An aspartate stood out at this binding site, placed in a loop just ahead of a helix and met by arginines from the binder. It belonged to the target, an ACT domain-containing protein from Methylococcales, whose sequence here may represent a single domain.

Target sequence: MRLPIIITASSNDHLLNNIMQFFLTQKVHISNVTLHTASDATATLLLSVHITDIQQLESLLEKALHLTGIINATRKK

Starting minibinder, 75 residues: SEEEEFERDLARLNRVIRERGLTMTGNLTIEKFREAFRRIREEGKTPEDLSVEELQERFADVFGEDFQLTPEEEQ

Structure prediction before any mutation:
Amino acid sequence: MRLPIIITASSNDHLLNNIMQFFLTQKVHISNVTLHTASDATATLLLSVHITDIQQLESLLEKALHLTGIINATRKK
Amino acid sequence: SEEEEFERDLARLNRVIRERGLTMTGNLTIEKFREAFRRIREEGKTPEDLSVEELQERFADVFGEDFQLTPEEEQ
């Protein structure tokens, strides 16, 4: 199933690499990625994750919160 | 090394996006970023050397027509 998520982060030069490597390490395919960086150095990533069950999603979001600079990681409605 | 160069190029791109107030959209993969950066390096340039329009052109050639790099106010 494909589920949209939103990740809010402190912007930094390594943010994009860290996010992409995280999903690669988790073996989760992502699509429809949008990266927006605001003038206050806050970044928002919108993306769809391709997962098999909802507990995989909950575990994935919990792990994402431990990445450097991540403020929030939730499902987007 | 190739990984260190990739990380530097991706960091440059992230900085460009932040500093120029851009939104980047697409089906983004590490392999396609590597290819796009390789092409830019062959021109003797870095992502910081290119205009938004030039970046859009270079990345769209690799990522396809779904790739967009647009000013932040258009969201």

All structures and all effects of sequence changes were inferred from computational predictions, not measured.

In the starting model, the binder's first helix lay against that loop, with R15 and R18 forming salt bridges to the aspartate, target D13. The binder's first strand paired with a target strand, M24 and G26 making backbone hydrogen bonds to target L35 and V33. From the second helix, binder I30 and F33 rested on target M20, while E72, in the binder's tail, reached target H36.

## Variant 1: F6A

F6A was predicted to be neutral, and the starting design was retained. Binder F6, in the first helix, had only grazed target N17, and alanine made no lasting contact. The ring seemed to contribute little to the interface.

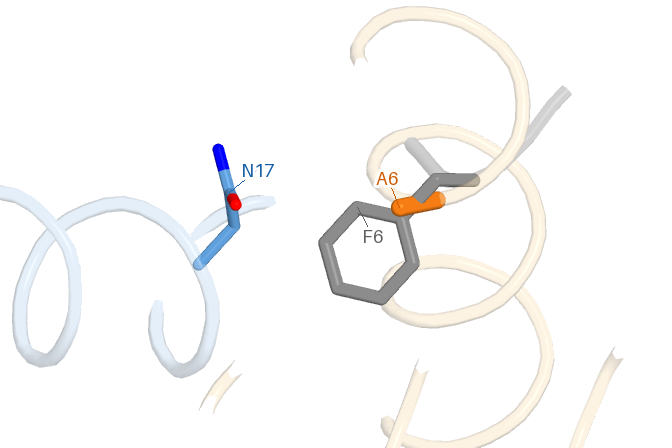
Binder F6A beside target N17, with the old side chain in gray, the new one in orange and the target in blue. These views use one predicted model apiece and draw its polar contacts as dashes; the text follows the consensus of the predictions, so the two can differ.

## Variant 2: N14E/E48D

With N14E/E48D, predicted affinity rose, and both replacements were carried forward. In the first helix, binder N14 had touched target D13 and hydrogen-bonded to the backbone of target N12. Glutamate instead lay against target D13, H14 and L16 and hydrogen-bonded to the backbone of L15, L16 and N17.

Those last residues begin a target helix, where backbone NH groups lack their usual partners and a negative charge is generally welcome. Capping of this helix was the likely benefit, although E48D, in a loop away from the interface, was not tested separately.

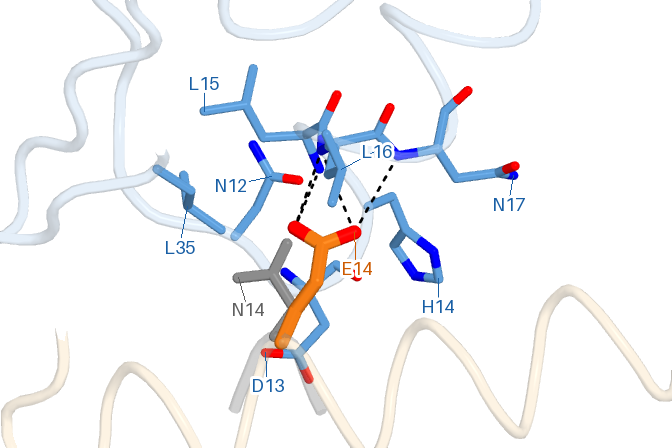
Binder N14E with the target stretch from N12 to N17.

## Variant 3: E14N/G26L

E14N/G26L ranked far worse than the best design so far. The binder could not be placed reliably, so no new contacts could be read. Restoring asparagine removed the capping carboxylate, while leucine added bulk where binder G26 had paired with target V33. Either or both could have contributed.

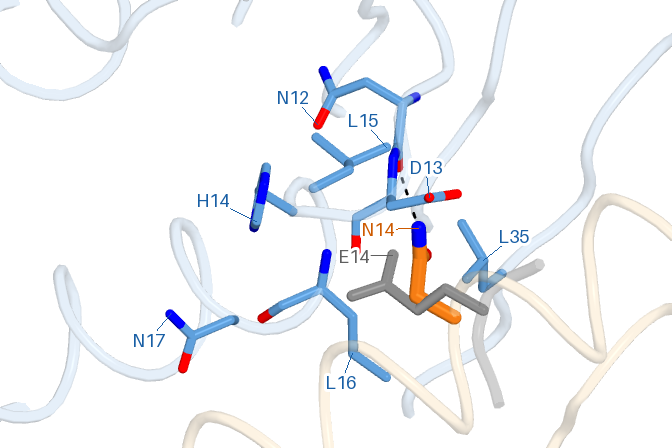
Binder E14N near target D13, L15, L16 and N17.

## Variant 4: E14L/T25S

The pair E14L/T25S was computed to be strongly unfavorable. Binder L14 still touched target L16, but a hydrocarbon side chain cannot accept hydrogen bonds from the helix backbone. In the binder's strand, S25 sat against target T34, which T25 had only brushed, and elsewhere binder E72 lost its hydrogen bond to target H36. The missing cap was a plausible cause, though not an isolated one.

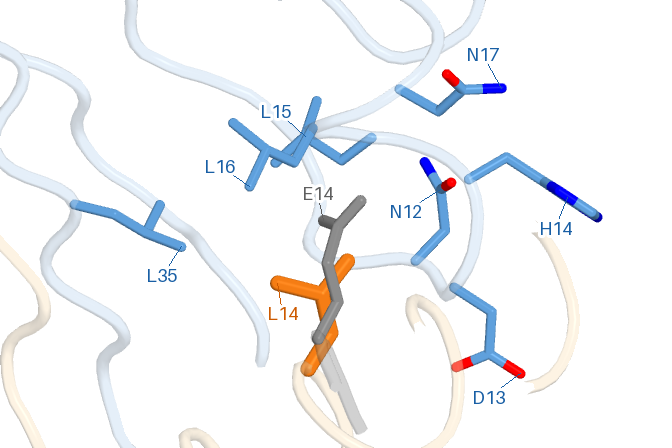
Binder E14L alongside target D13, H14, L15, L16 and N17.

## Variant 5: L28Y/E74D

Predicted affinity fell sharply with L28Y/E74D. Binder L28, in the loop after the first strand, had nestled against target L16 and V33, and tyrosine kept those partners. Position 74, in the tail, made no stable contact in either form. Binder E14 lost its contact with target H14 and binder T23 its hydrogen bond to target H36, while other contacts formed. The larger, more polar ring may have shifted the binder's seating.

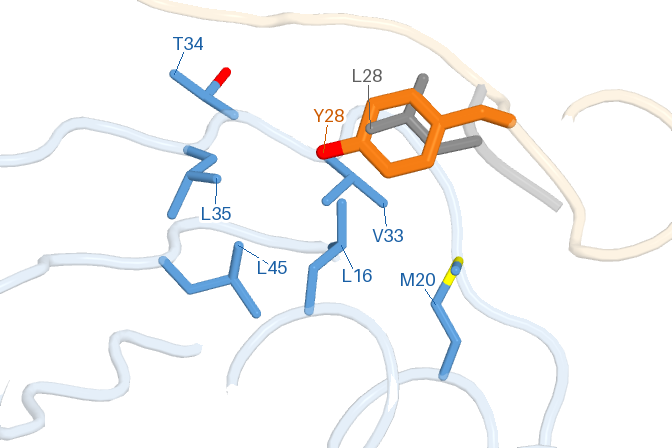
Binder L28Y among target L16, M20, V33 and L35.

## Variant 6: A11V/E74Q

A11V/E74Q was predicted to be deleterious. In the first helix, binder A11 had touched target D13, and valine reached target H14 as well. However, binder E14 lost its contact with target L16 and its hydrogen bond to the backbone of target N17. A branched side chain one turn from the glutamate may have disturbed the cap. Binder Q74 stayed clear of the target, and its share in the result was unknown.

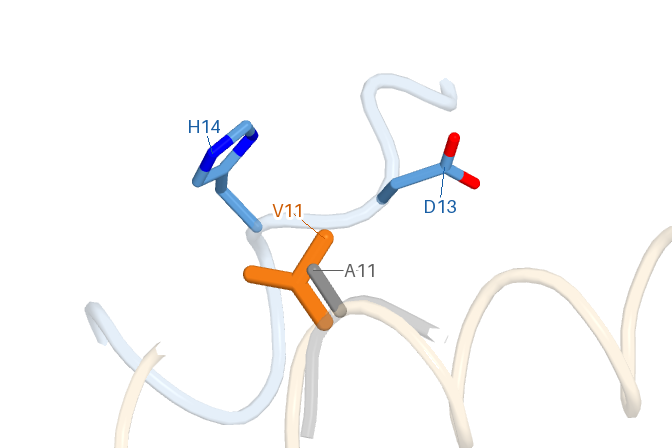
Binder A11V next to target D13 and H14.

## Variant 7: R18Y/G26V

The variant carrying R18Y/G26V ranked much worse, and the prediction gave no dependable arrangement of the complex. Tyrosine lacks the positive charge with which binder R18, in the first helix, had paired with target D13. Valine put a branched side chain at the strand position facing target V33. Loss of the salt bridge and crowding of the strand were both possible explanations.

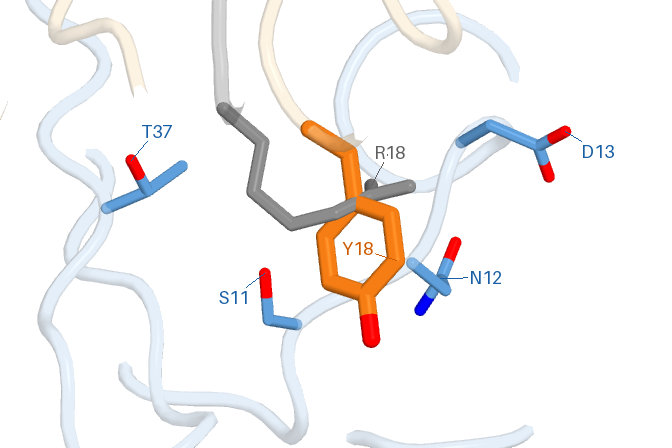
Binder R18Y with target S11, N12, D13 and T37.

## Variant 8: E72D

The single replacement E72D was computed to be favorable and became part of the best design so far. In the binder's tail, both glutamate and aspartate lay against target H36 and hydrogen-bonded to it, so the contacts did not explain the gain. The shorter side chain may simply have suited the distance better.

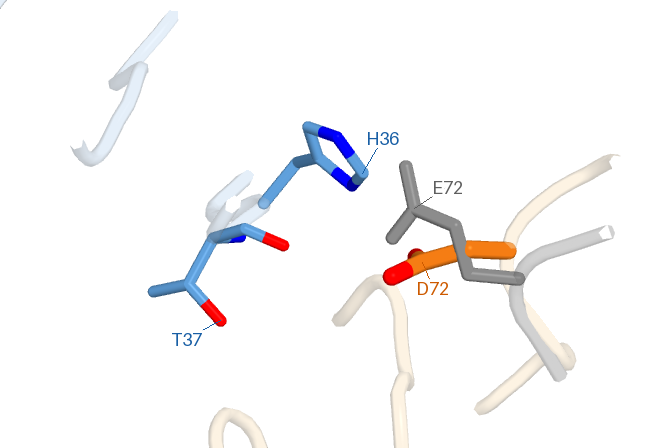
Binder E72D beside target H36 and T37.

## Variant 9: E5A/D72N

E5A/D72N ranked better, and both replacements were kept. Binder N72 preserved the packing and hydrogen bond with target H36 and added a hydrogen bond to the backbone of target T37. An amide can donate hydrogen bonds as well as accept them, which may have suited this strand better than a carboxylate. Position 5, in the first helix, had no persistent target contact, but a contribution from alanine could not be excluded.

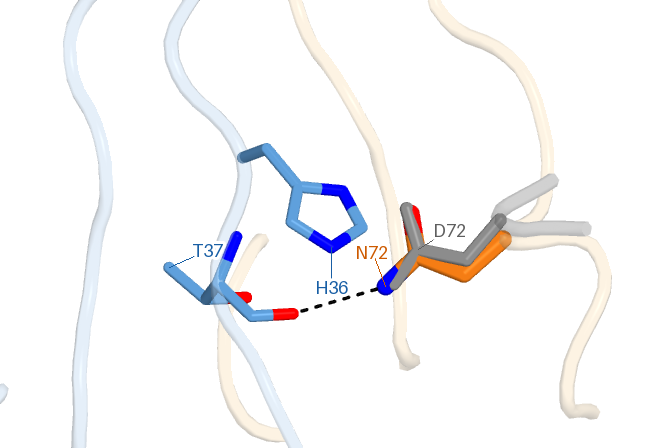
Binder D72N with target H36 and T37.

## Variant 10: G26L/L28W

G26L/L28W lowered predicted affinity. Binder L26 kept the backbone pairing with target V33 and leaned on that residue too, so glycine was not essential for the pairing. Tryptophan extended the loop's reach from target L16 and V33 to target M20 and I30.

Meanwhile, binder E14 and N27 lost their hydrogen bonds to the backbone of target N17 and N32, respectively, and the binder's own I30 left target Q21. The added bulk appeared to gain hydrophobic contact at the expense of the surrounding fit.

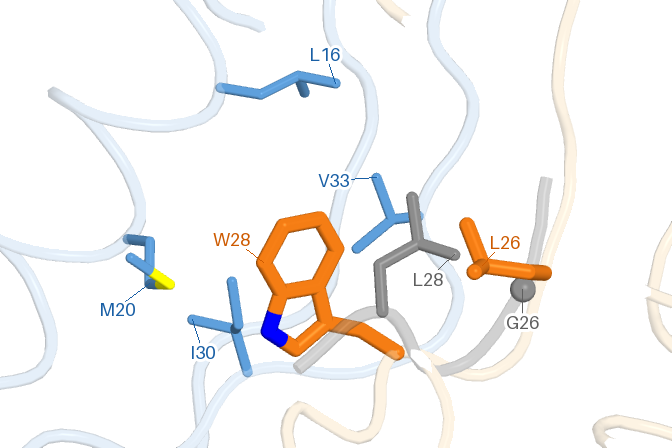
Binder G26L and L28W among target L16, M20, I30 and V33.

## Variant 11: I30M/Q68R

The combination I30M/Q68R was computed to be unfavorable. Binder I30, in the second helix, had rested on target M20 and Q21, and methionine also reached target N17. Position 68, in the binder's second strand, did not engage the target before or after. The wider reach brought no net benefit, and the pair alone could not show which replacement was responsible.

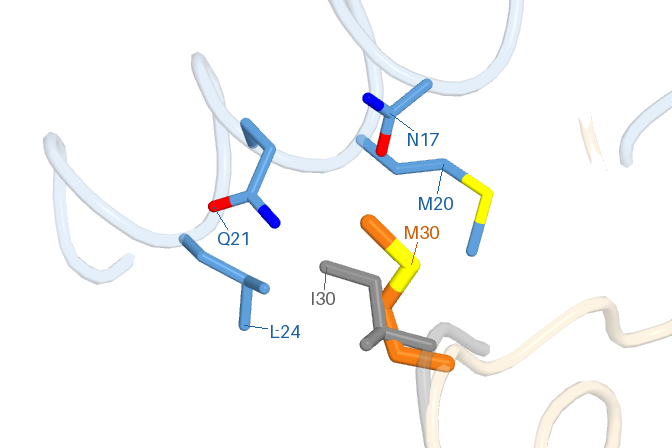
Binder I30M facing target N17, M20, Q21 and L24.

## Variant 12: E3Q/I30M

E3Q/I30M also ranked worse than the best design so far. Near the binder's N terminus, glutamate and glutamine alike only skimmed target Q21. Binder M30 again touched target N17, M20 and Q21. A similar result with a different accompanying replacement pointed toward the methionine.

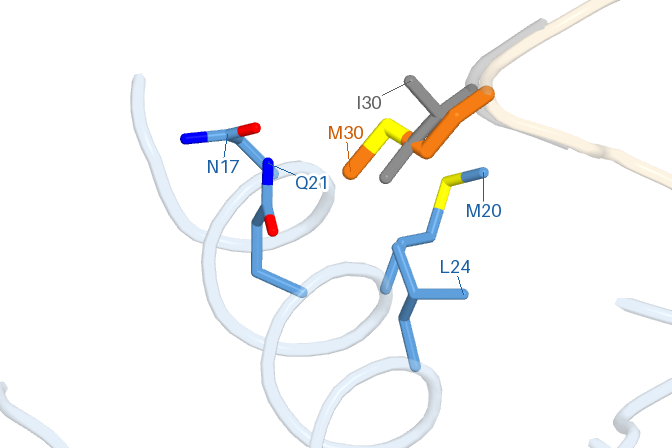
Binder I30M near target N17, M20 and Q21.

## Variant 13: I30M

On its own, I30M was predicted to be deleterious, showing that this replacement was enough to lower the ranking. Methionine contacted target M20 and Q21 just as isoleucine had, so no lost partner accounted for the result. Compact, branched isoleucine may have matched this helical surface better than a long, flexible chain.

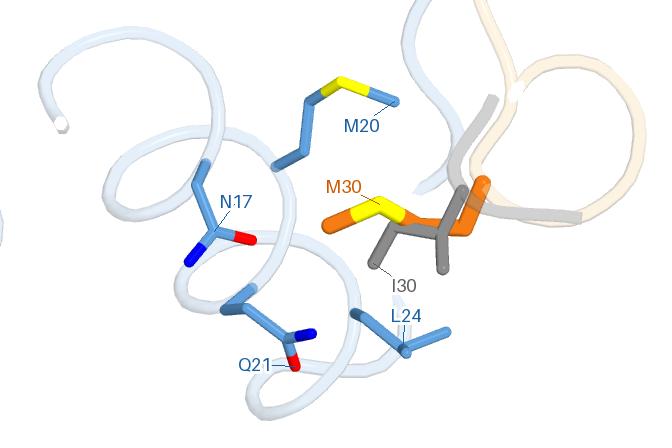
Binder I30M with target M20, Q21 and L24.

## Variant 14: E14A

Predicted affinity fell steeply with E14A alone. Binder E14 had lain along target D13 through L16 while hydrogen-bonding to the backbone of L15, L16 and N17. Alanine retained only the contact with D13, and binder R18 also slipped away from target T37. A methyl group can neither reach nor cap the start of the helix, which supported a central role for the glutamate.

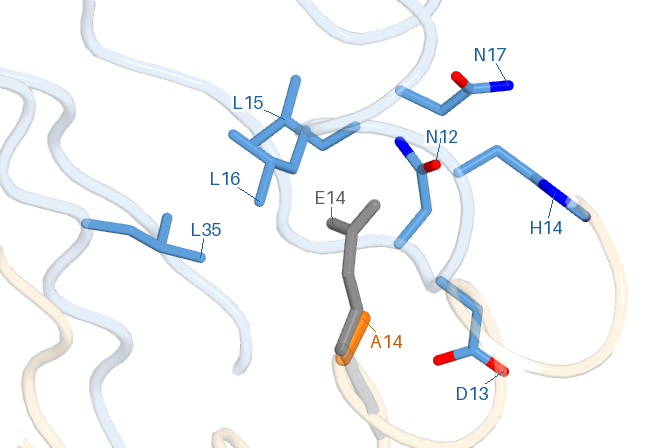
Binder E14A opposite target residues N12 through N17.

## Variant 15: E14L

E14L, this time unaccompanied, ranked far worse. Leucine touched target D13 and L16 but made none of the hydrogen bonds to the backbone, and binder R15 lost its packing against target D13. Restoring side-chain volume did not make up for the carboxylate, suggesting that the site needed polar chemistry as well as reach.

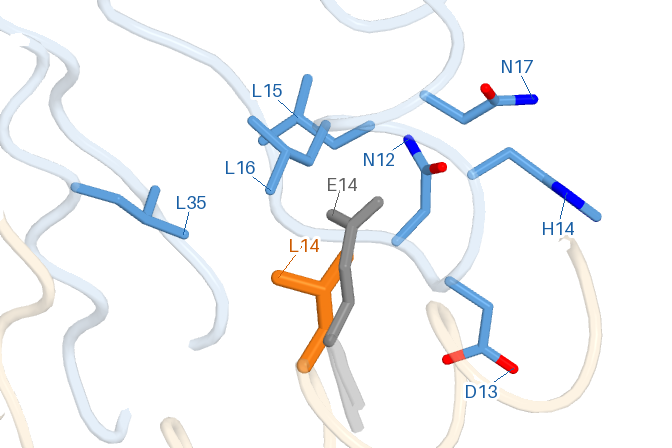
Binder E14L beside target D13, L15, L16 and N17.

## Variant 16: I17L/I30M

Together, I17L/I30M were computed to be unfavorable. In the first helix, binder L17 kept its backbone hydrogen bond to target T37 but lost isoleucine's contact with target L35. Binder M30 stayed on target M20 and Q21, while binder E14 gave up its contact with target L16 and its bond to the N17 backbone. Since I30M had already ranked worse alone, the effect of I17L remained uncertain.

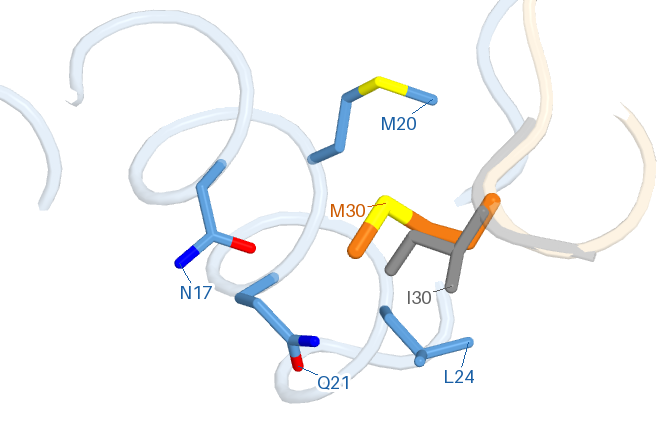
Binder I30M alongside target N17, M20, Q21 and L24.

## Variant 17: F6K/E14I

With F6K/E14I, predicted affinity fell. Binder K6 formed a hydrogen bond to target N17, which phenylalanine had scarcely reached, and the backbone of binder L22 gained one to target T37. Binder I14 touched target D13 and L16 but could not cap the helix. The drop was smaller than with alanine or leucine at this position. The new hydrogen bonds may have compensated in part, though the two replacements were not separated.

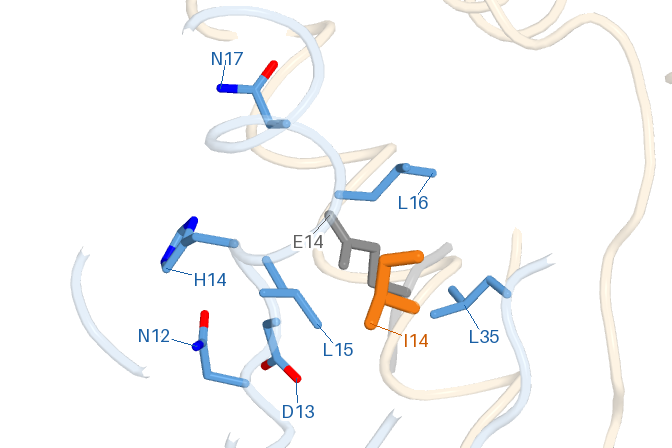
Binder E14I with target D13, H14, L15, L16 and N17.

## Variant 18: L28Y

L28Y by itself was predicted to be strongly deleterious. Tyrosine kept the loop's contacts with target L16 and V33 and even added a hydrogen bond to the V33 backbone. Binder E14 gained a bond to the backbone of target H14, while binder I30 lost contact with target Q21. These changes did not readily explain so large a drop. A rigid aromatic ring may have fitted this aliphatic patch less well than leucine.

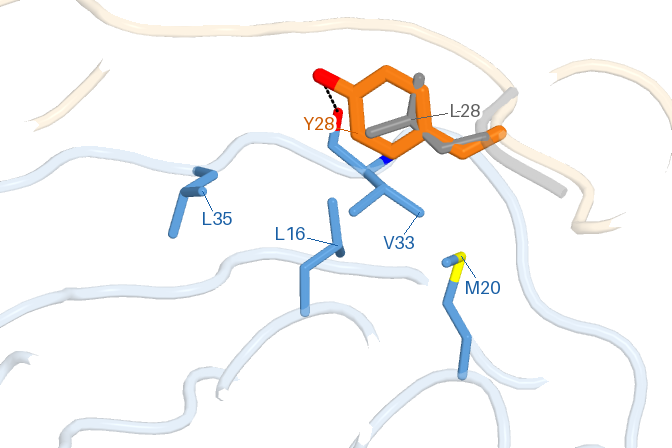
Binder L28Y near target L16, M20, V33 and L35.

## The resulting design

The best design overall was variant 9, which carried E5A/N14E/E48D/E72N relative to the start. It ranked far better than the starting design, and its interface was predicted with confidence.

Final sequence: SEEEAFERDLARLERVIRERGLTMTGNLTIEKFREAFRRIREEGKTPDDLSVEELQERFADVFGEDFQLTPNEEQ

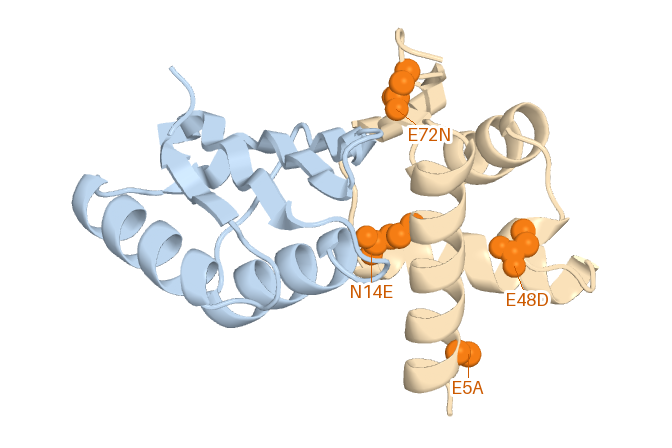
The whole final complex, with the target in pale blue, the binder in pale orange and the side chains that differ from the start as orange spheres.

## What the predictions favored

The clearest preference was for glutamate at binder position 14, where it could cap the target helix at L15, L16 and N17. In the binder's tail, the predictions favored a short polar side chain at position 72 against target H36. Aspartate ranked above glutamate, and asparagine, introduced with E5A, ranked higher still and reached the backbone of target T37.

The hydrophobic contacts favored medium-sized aliphatic residues: binder L28 on target L16 and V33, and binder I30 on target M20 and Q21. The best design also retained strand pairing through binder M24 and G26, salt bridges from binder R15 and R18 to target D13, binder I17 on target L35, and binder F33 on target L16 and M20. None of these retained positions was varied alone, so their side-chain requirements were less certain. Binder F6 could be trimmed to alanine with little predicted effect.

The predictions disfavored nonpolar residues at binder position 14, tyrosine at 28 and methionine at 30. On the weaker evidence of paired replacements, they also argued against valine at 11, bulk at 26, tryptophan at 28 and tyrosine in place of R18. Larger side chains often touched more of the target yet ranked worse, so the favored binder was one that kept the helix cap and strand pairing intact, with compact hydrophobic side chains beside them.